# Reading a nanobody interface with a bacterial response regulator

The target is a response regulator from a bacterial two-component signalling system, possibly just one domain of the protein. Its binding site is mostly helical. Glu47, Leu50, Arg51, Asp54, Ser57 and Lys58 form one largely charged stretch, and Glu79, Ile83, Gln86 and Thr87 form another. Loops contribute Gly74, Met75 and Tyr88.

Target sequence: MSESAQSISDKAILCVDDEAIILLALQQELKRNLGNQFIYERAKSAEDALRILDELSKDGIHVILIISDWLMPGMKGDEFIEIVKQTYPEIKVIMITGQADKAAIERVSSISSVAAVLKKPWRAEELIHTVRSTCSTCL

Starting nanobody: EVQLVESGGGLVQAGGSLRLSCVASGITDGLELMAWYRQPPGNERDWVATILRPGTGYADSVKGRFTVSRDNAKNTLYLQMNSLEPEDTATYYCWDIRRDIWGQGTLVTVSS

Modelled complex:
Amino acid sequence: MSESAQSISDKAILCVDDEAIILLALQQELKRNLGNQFIYERAKSAEDALRILDELSKDGIHVILIISDWLMPGMKGDEFIEIVKQTYPEIKVIMITGQADKAAIERVSSISSVAAVLKKPWRAEELIHTVRSTCSTCL
Amino acid sequence: EVQLVESGGGLVQAGGSLRLSCVASGITDGLELMAWYRQPPGNERDWVATILRPGTGYADSVKGRFTVSRDNAKNTLYLQMNSLEPEDTATYYCWDIRRDIWGQGTLVTVSS
């Protein structure tokens, strides 16, 4: 009987959205397509996400990707990502928005850690393609 | 047991300045992930500022006017508030996000 059957990934993907239905949908799509090679964390606010990032860092777990909603109560997604960039500059970010404003999308896309912006509702193929393109060297 | 106590609130005229303090007790490992929130009268709590190691973030409404800082030797978090406006009137809370502990708040009233 192998003692190594519980080898746990040291890489994580963090999803941030104040809507539980969105978090569940993201996690289900990611697990279906990427499997158990990652830890999938969910945060329902930017502050919850910062706490989770702090905990994972102390446990030696590397968050490789954040998928974050833009408009959340309290700290907004773009404000959250500016903090993440200062503290965890290596983490890639995909922003999700229901907003179609081209100027706002271009402004967020210019933030160096933001690799892509997706619209709600997303198609599964588009989400997974974007994740694989963003993390091609880490998957 | 960890406790947070805010102080430094009061009445100030528009354009004035205040410095809020949040003293933490029962902490030996520093104030690594802390935030300021405020609750305007009759409204929900709004994010004001967050400080990490390294890094800070500010709500758009306070950028350039407010500065968050800390002194780990004193286990104290600060919020320097300059160019105060009547819309800054609120009860201000500090939050230790890592430990999920809130202070009781300090009232700031900005008169025109």

Every structure and effect described here comes from computer prediction, with nothing measured. Numbering runs sequentially along each chain and follows no antibody scheme. All substitutions are in the 112-residue nanobody, and each variant is compared with the parent sequence, the best design so far.

## Gly55Leu, Thr56Leu and Ile97Glu

What happens when CDR2 gains two leucines and CDR3 an acid?

Result: Predicted binding is greatly reduced, with no reliable pose, and the parent stays. In the parent, binder Gly55 grazes target Gln86 and Thr87, Thr56 hydrogen-bonds to Gln86 through the backbone, and Ile97 rests on target Glu47. A glutamate there could be repelled, though the leucines may also contribute.

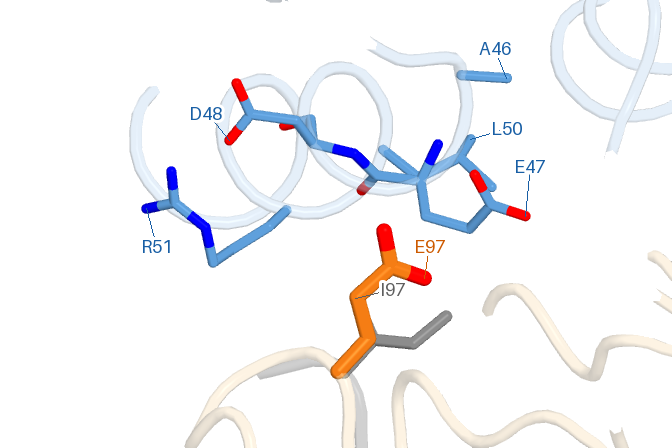
Ile97Glu is overlaid on the parent's pose near target Glu47 and Arg51, with the old side chain gray, the new one orange and target residues blue. Throughout, dashed lines are the polar contacts of just the one model drawn; only those that persist from model to model count as bonds in the text.

## Leu33Val, Thr50Ile and Arg53Ile

How do three branched, nonpolar residues fare in CDR1 and CDR2?

Result: Computed binding goes down sharply, leaving no trustworthy pose, so none is kept. Binder Leu33 normally lies against target Leu50 and Arg51, which a shorter valine may not reach. Binder Thr50 meets target Ile83 and Arg53 brushes target Thr87, so either isoleucine could also disturb the fit.

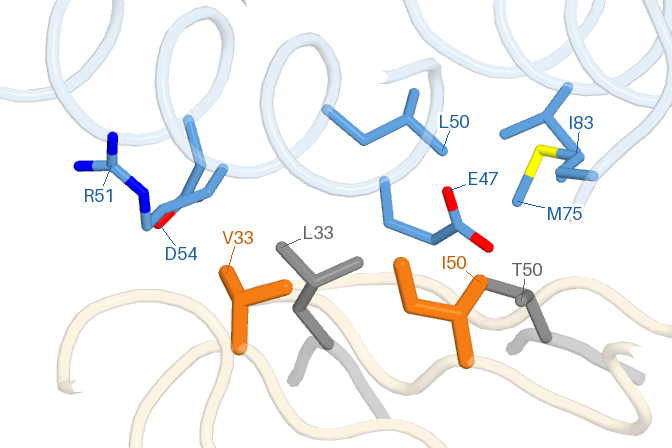
Thr50Ile and Leu33Val are shown with target Leu50, Arg51, Met75 and Ile83.

## Thr50Ala, Leu52Arg and Pro54Asp

Can CDR2 take a smaller residue and two new charges?

Result: The set is expected to hurt badly and is dropped, with no convincing pose. The parent's Leu52 nestles against target Leu50, Ile83 and Thr87, a mostly nonpolar patch that probably suits arginine poorly. Alanine also trims the side chain facing Ile83, while aspartate removes a proline's rigidity beside target Gln86.

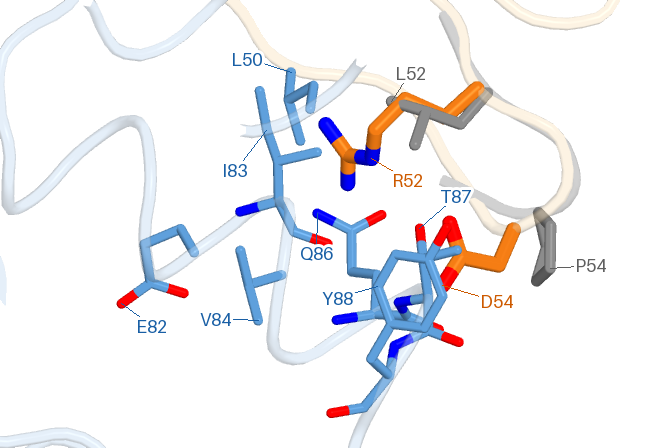
Leu52Arg and Pro54Asp are overlaid on the parent's pose near target Leu50, Ile83, Gln86 and Thr87.

## Thr50Ser, Leu52Ser and Arg98Lys

What about two serines in CDR2 and a lysine in CDR3?

Result: Predicted affinity is far lower, the placement is uncertain, and the parent stands. Both serines remove carbon from side chains touching target Ile83, which plausibly costs packing. Lysine keeps the positive charge that binder Arg98 holds near target Lys58.

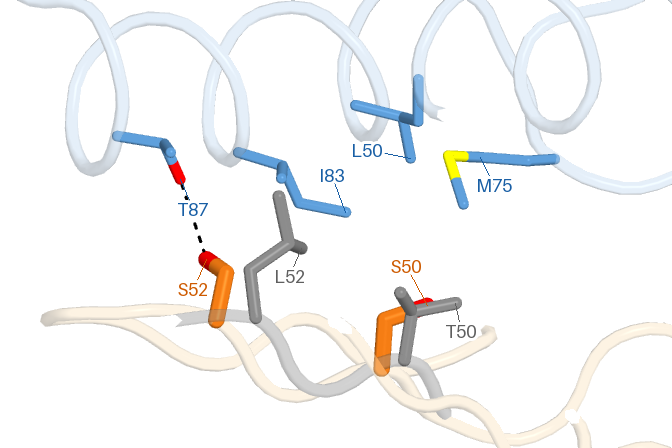
Leu52Ser and Thr50Ser appear beside target Leu50, Met75, Ile83 and Thr87.

## Leu52Phe, Gly55Leu and Gly57Tyr

Does CDR2 benefit from more bulk?

Result: This variant is predicted to weaken binding and is set aside. Binder Phe52 reaches target Tyr88 but leaves Ile83, Tyr57 settles on target Ile83 and Gln86, and Leu55 only skims Gln86. Binder Arg98 gains a salt bridge to target Asp54, yet the backbone hydrogen bond from binder Thr56 to Gln86 disappears. Replacing the glycines may shift the loop.

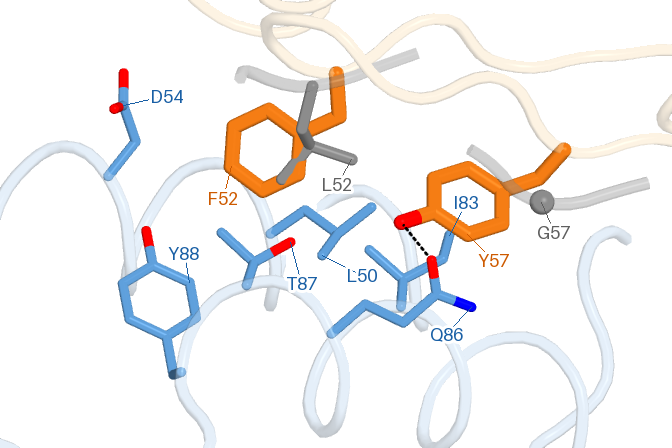
Leu52Phe and Gly57Tyr are drawn with target Leu50, Ile83, Gln86, Thr87 and Tyr88.

## Glu32Tyr, Arg53His and Ile97Asp

What follows from one substitution in each CDR?

Result: Computed binding falls steeply, no pose is dependable, and the parent remains. Binder Glu32 starts with a salt bridge to target Lys58, although it also lies near the like-charged Asp54, and tyrosine can make neither interaction. Asp97 would put an acid beside target Glu47. The part played by histidine, replacing an arginine that grazes target Thr87, is unclear.

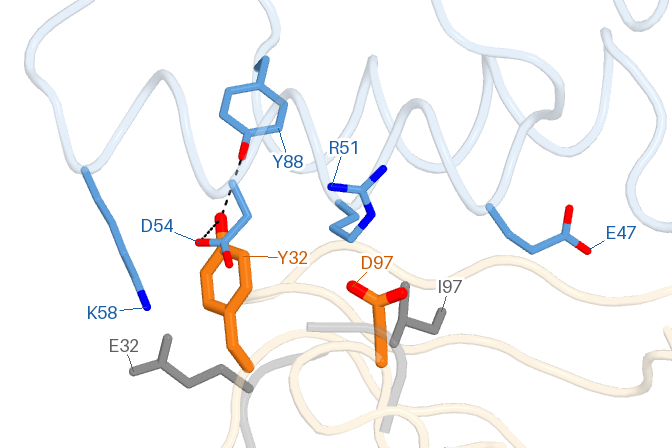
Glu32Tyr and Ile97Asp are shown with target Glu47, Arg51, Asp54 and Lys58.

## Leu33Ile, Thr50Asn and Tyr58Ser

Is a leucine isomer in CDR1 tolerated alongside two polar CDR2 residues?

Result: Predicted binding is much reduced, with no credible pose, and the variant is discarded. Isoleucine branches earlier than leucine and may fit target Leu50 and Arg51 less well, while asparagine brings an amide toward nonpolar target Ile83. Binder Tyr58 has no consistent target contact to lose.

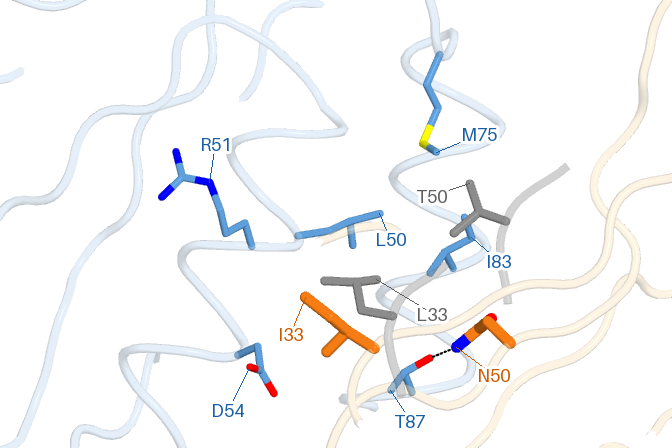
Leu33Ile and Thr50Asn appear with target Leu50, Arg51, Met75 and Ile83.

## Thr50Ser, Leu52Ile and Ile97Leu

Do three conservative substitutions matter?

Result: They are expected to hurt greatly and are not retained. The parent's residues touch target Ile83 (Thr50), Leu50, Ile83 and Thr87 (Leu52), and Glu47 (Ile97). Shape may matter at these positions, but without a reliable pose the contacts cannot explain so large a loss.

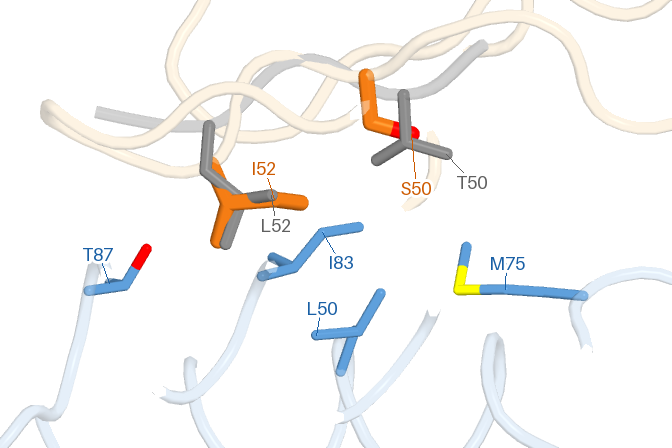
Leu52Ile and Thr50Ser are drawn beside target Leu50, Met75, Ile83 and Thr87.

## Leu52Ile, Gly55Leu and Gly57Ala

How does CDR2 respond to three aliphatic replacements?

Result: Predicted affinity is lower, so the parent continues. Binder Ile52 touches target Thr87 and Tyr88 but gives up Leu50 and Ile83. Binder Leu55 meets Thr87, and Ala57 meets Ile83 and Gln86. Binder Arg98 pairs with target Asp54, and Asp60 escapes the like charge of target Glu79. These gains apparently fail to offset the lost packing and the backbone bond to Gln86, which breaks again.

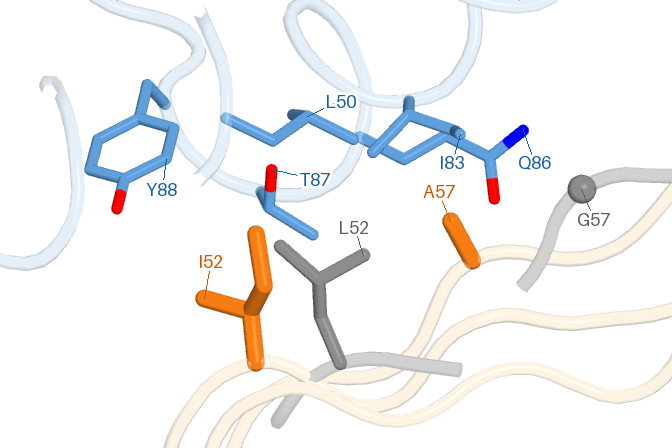
Leu52Ile and Gly57Ala are shown with target Leu50, Ile83, Gln86, Thr87 and Tyr88.

## Leu52Lys, Arg53Tyr and Ile97Glu

What if CDR2's positive charge moves back one position while CDR3 gains an acid?

Result: The combination is predicted to weaken binding severely, gives no settled pose, and is rejected. Lysine would carry charge onto target Leu50 and Ile83, and glutamate would again face target Glu47. Either could be costly, and neither can be separated from the tyrosine near target Thr87.

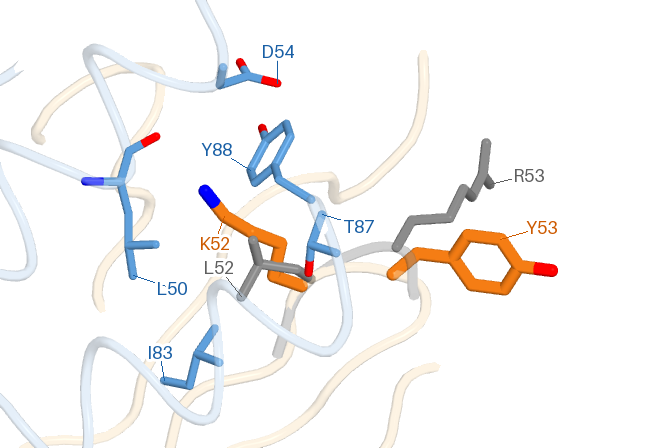
Leu52Lys and Arg53Tyr are overlaid on the parent's pose near target Leu50, Asp54, Ile83 and Tyr88.

## Gly57Phe, Tyr58Lys and Arg98Asn

What do a ring and a lysine in CDR2 achieve with a neutral residue in CDR3?

Result: Computed binding goes down, and the parent is kept. Binder Asn98 trades a like-charge encounter with target Lys58 for a hydrogen bond to target Asp54, while the binder's new lysine finds no steady partner. Binder Phe57 covers target Ile83 and Gln86, but Leu52 loses Ile83 and Thr56 loses its Gln86 bond. That bond has now vanished with tyrosine, alanine and phenylalanine at 57, suggesting that glycine helps preserve it.

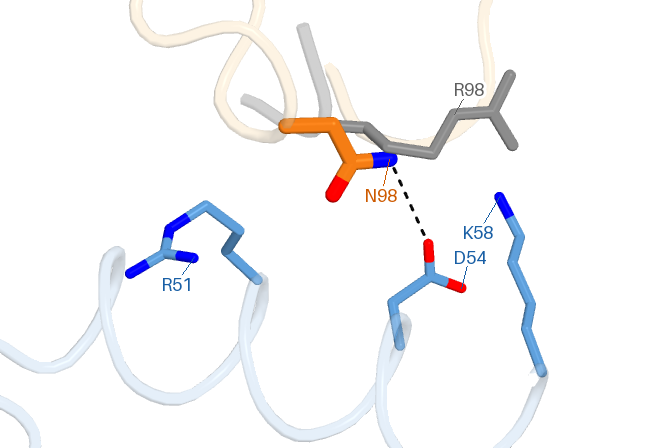
Arg98Asn is drawn with target Arg51, Asp54 and Lys58.

## Gly55Ala, Thr56Arg and Tyr58Phe

What happens when CDR2 gains a methyl group and an arginine, and loses a phenolic hydroxyl?

Result: Predicted binding is improved, and this variant becomes the parent sequence. Binder Ala55 packs against target Gln86, which glycine only grazed. Arg56 keeps the backbone hydrogen bond to Gln86, and Phe58 lightly touches target Glu79. Closer packing with the bond intact is a plausible explanation, but no single substitution can take the credit.

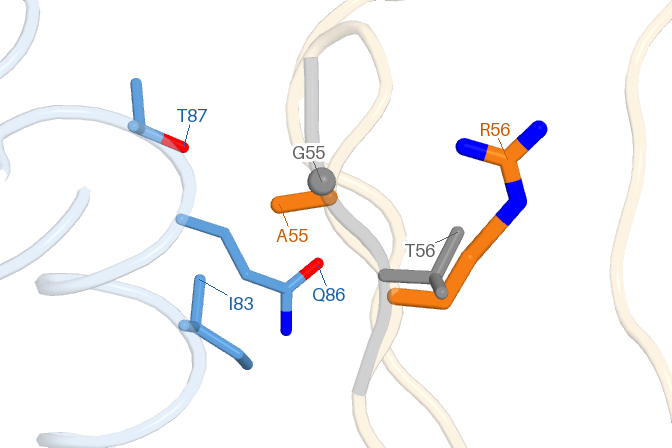
Gly55Ala and Thr56Arg appear with target Ile83, Gln86 and Thr87.

## Ala55Asp

Can this CDR2 position carry an acid?

Result: Predicted affinity is far lower, no reliable pose survives, and alanine stays. Here one substitution accounts for the loss. Where binder Ala55 presses on target Gln86, a larger, charged group probably crowds the contact or gives up water without compensation.

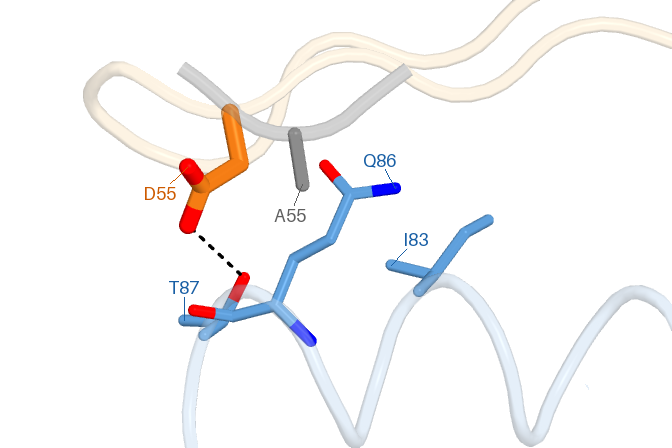
Ala55Asp is shown beside target Ile83, Gln86 and Thr87.

## Leu33Gln, Ala55Ile and Gly57Ala

How does a polar CDR1 residue combine with two enlargements in CDR2?

Result: These are expected to hurt considerably and are left behind, with the pose unresolved. Glutamine puts an amide where binder Leu33 meets target Leu50 and Arg51. Isoleucine may be too bulky against target Gln86, and Gly57 is once more replaced.

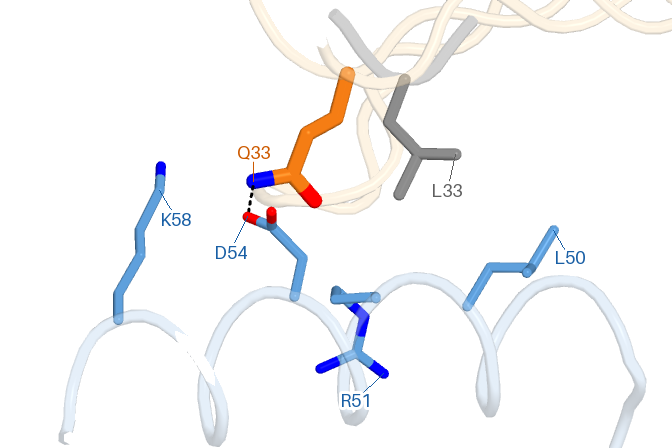
Leu33Gln is drawn with target Leu50, Arg51, Asp54 and Lys58.

## Leu52Phe

What does this CDR2 phenylalanine do on its own?

Result: It is predicted to strengthen binding and joins the parent sequence. In the preceding parent, binder Leu52 touches target Ile83 and Thr87. The ring keeps both and adds Leu50, Asp54 and Tyr88, apparently filling the space between the two helical stretches. Its earlier showing with Gly55Leu and Gly57Tyr suggests that the benefit depends on the surrounding loop.

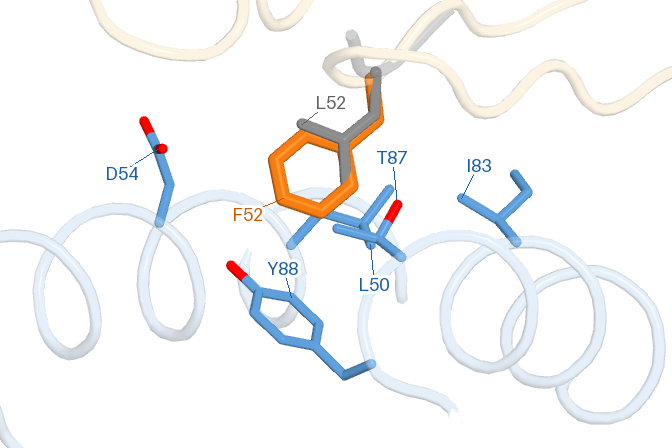
Leu52Phe appears among target Leu50, Asp54, Ile83, Thr87 and Tyr88.

## Leu33Pro, Phe52His and Arg98Pro

What comes of a more polar ring in CDR2 and prolines in CDR1 and CDR3?

Result: Computed binding goes down sharply, and the parent holds. Binder His52 hydrogen-bonds to target Tyr88 and, through the backbone, Thr87, but loses Leu50 and Ile83. Binder Pro33 swaps target Arg51 for Asp54, while Pro98 touches Arg51 and forfeits arginine's salt bridge to Asp54. Elsewhere, binder Asp29 pairs with target Lys58 and Arg53 meets Thr87, but Tyr37 stops packing on target Glu47. The new bonds seem unable to repay the losses.

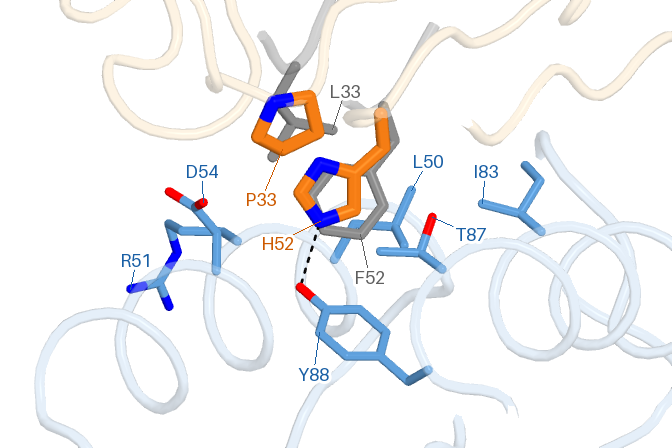
Phe52His and Leu33Pro are shown with target Leu50, Arg51, Asp54, Ile83 and Tyr88.

## The resulting design and what the target favors

The best design carries Leu52Phe, Gly55Ala, Thr56Arg and Tyr58Phe. Its predicted binding is far better than the starting nanobody's, and its interface is modelled with confidence.

Final nanobody: EVQLVESGGGLVQAGGSLRLSCVASGITDGLELMAWYRQPPGNERDWVATIFRPARGFADSVKGRFTVSRDNAKNTLYLQMNSLEPEDTATYYCWDIRRDIWGQGTLVTVSS

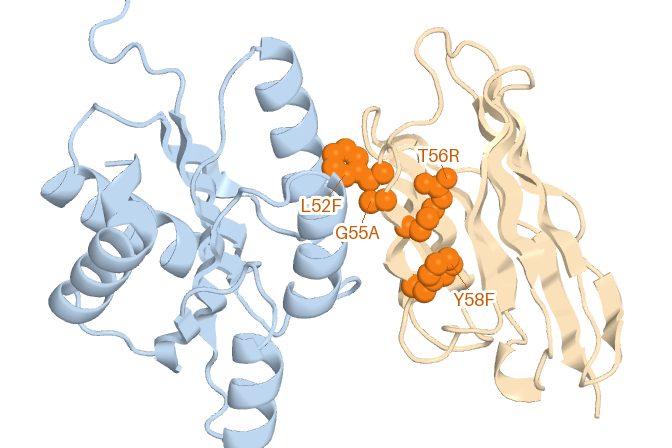
The whole final complex has the target in pale blue, the binder in pale orange and side chains that differ from the start as orange spheres.

The predictions favor a large nonpolar ring at binder position 52, spanning target Leu50, Ile83, Thr87 and Tyr88. They favor small, uncharged alanine at 55 against target Ile83 and Gln86, and an intact backbone bond from 56 to Gln86, apparently helped by Gly57.

Around this core, binder Leu33 covers target Leu50 and Arg51, Thr50 meets Met75 and Ile83, and framework Trp47 lies on Gly74, Met75 and Glu79. Binder Tyr37, Trp95 and Ile97 surround target Glu47, with Tyr37 supplying a hydrogen bond. Binder Arg53 and Arg98 both form salt bridges to target Asp54, and Arg53 also hydrogen-bonds to Tyr88.

The predictions argue most directly against aspartate at binder position 55. They also disfavor bulk there, polar or charged residues at 52, acids at 97, and replacing Leu33, Thr50 or Gly57, although that evidence comes only from combined substitutions.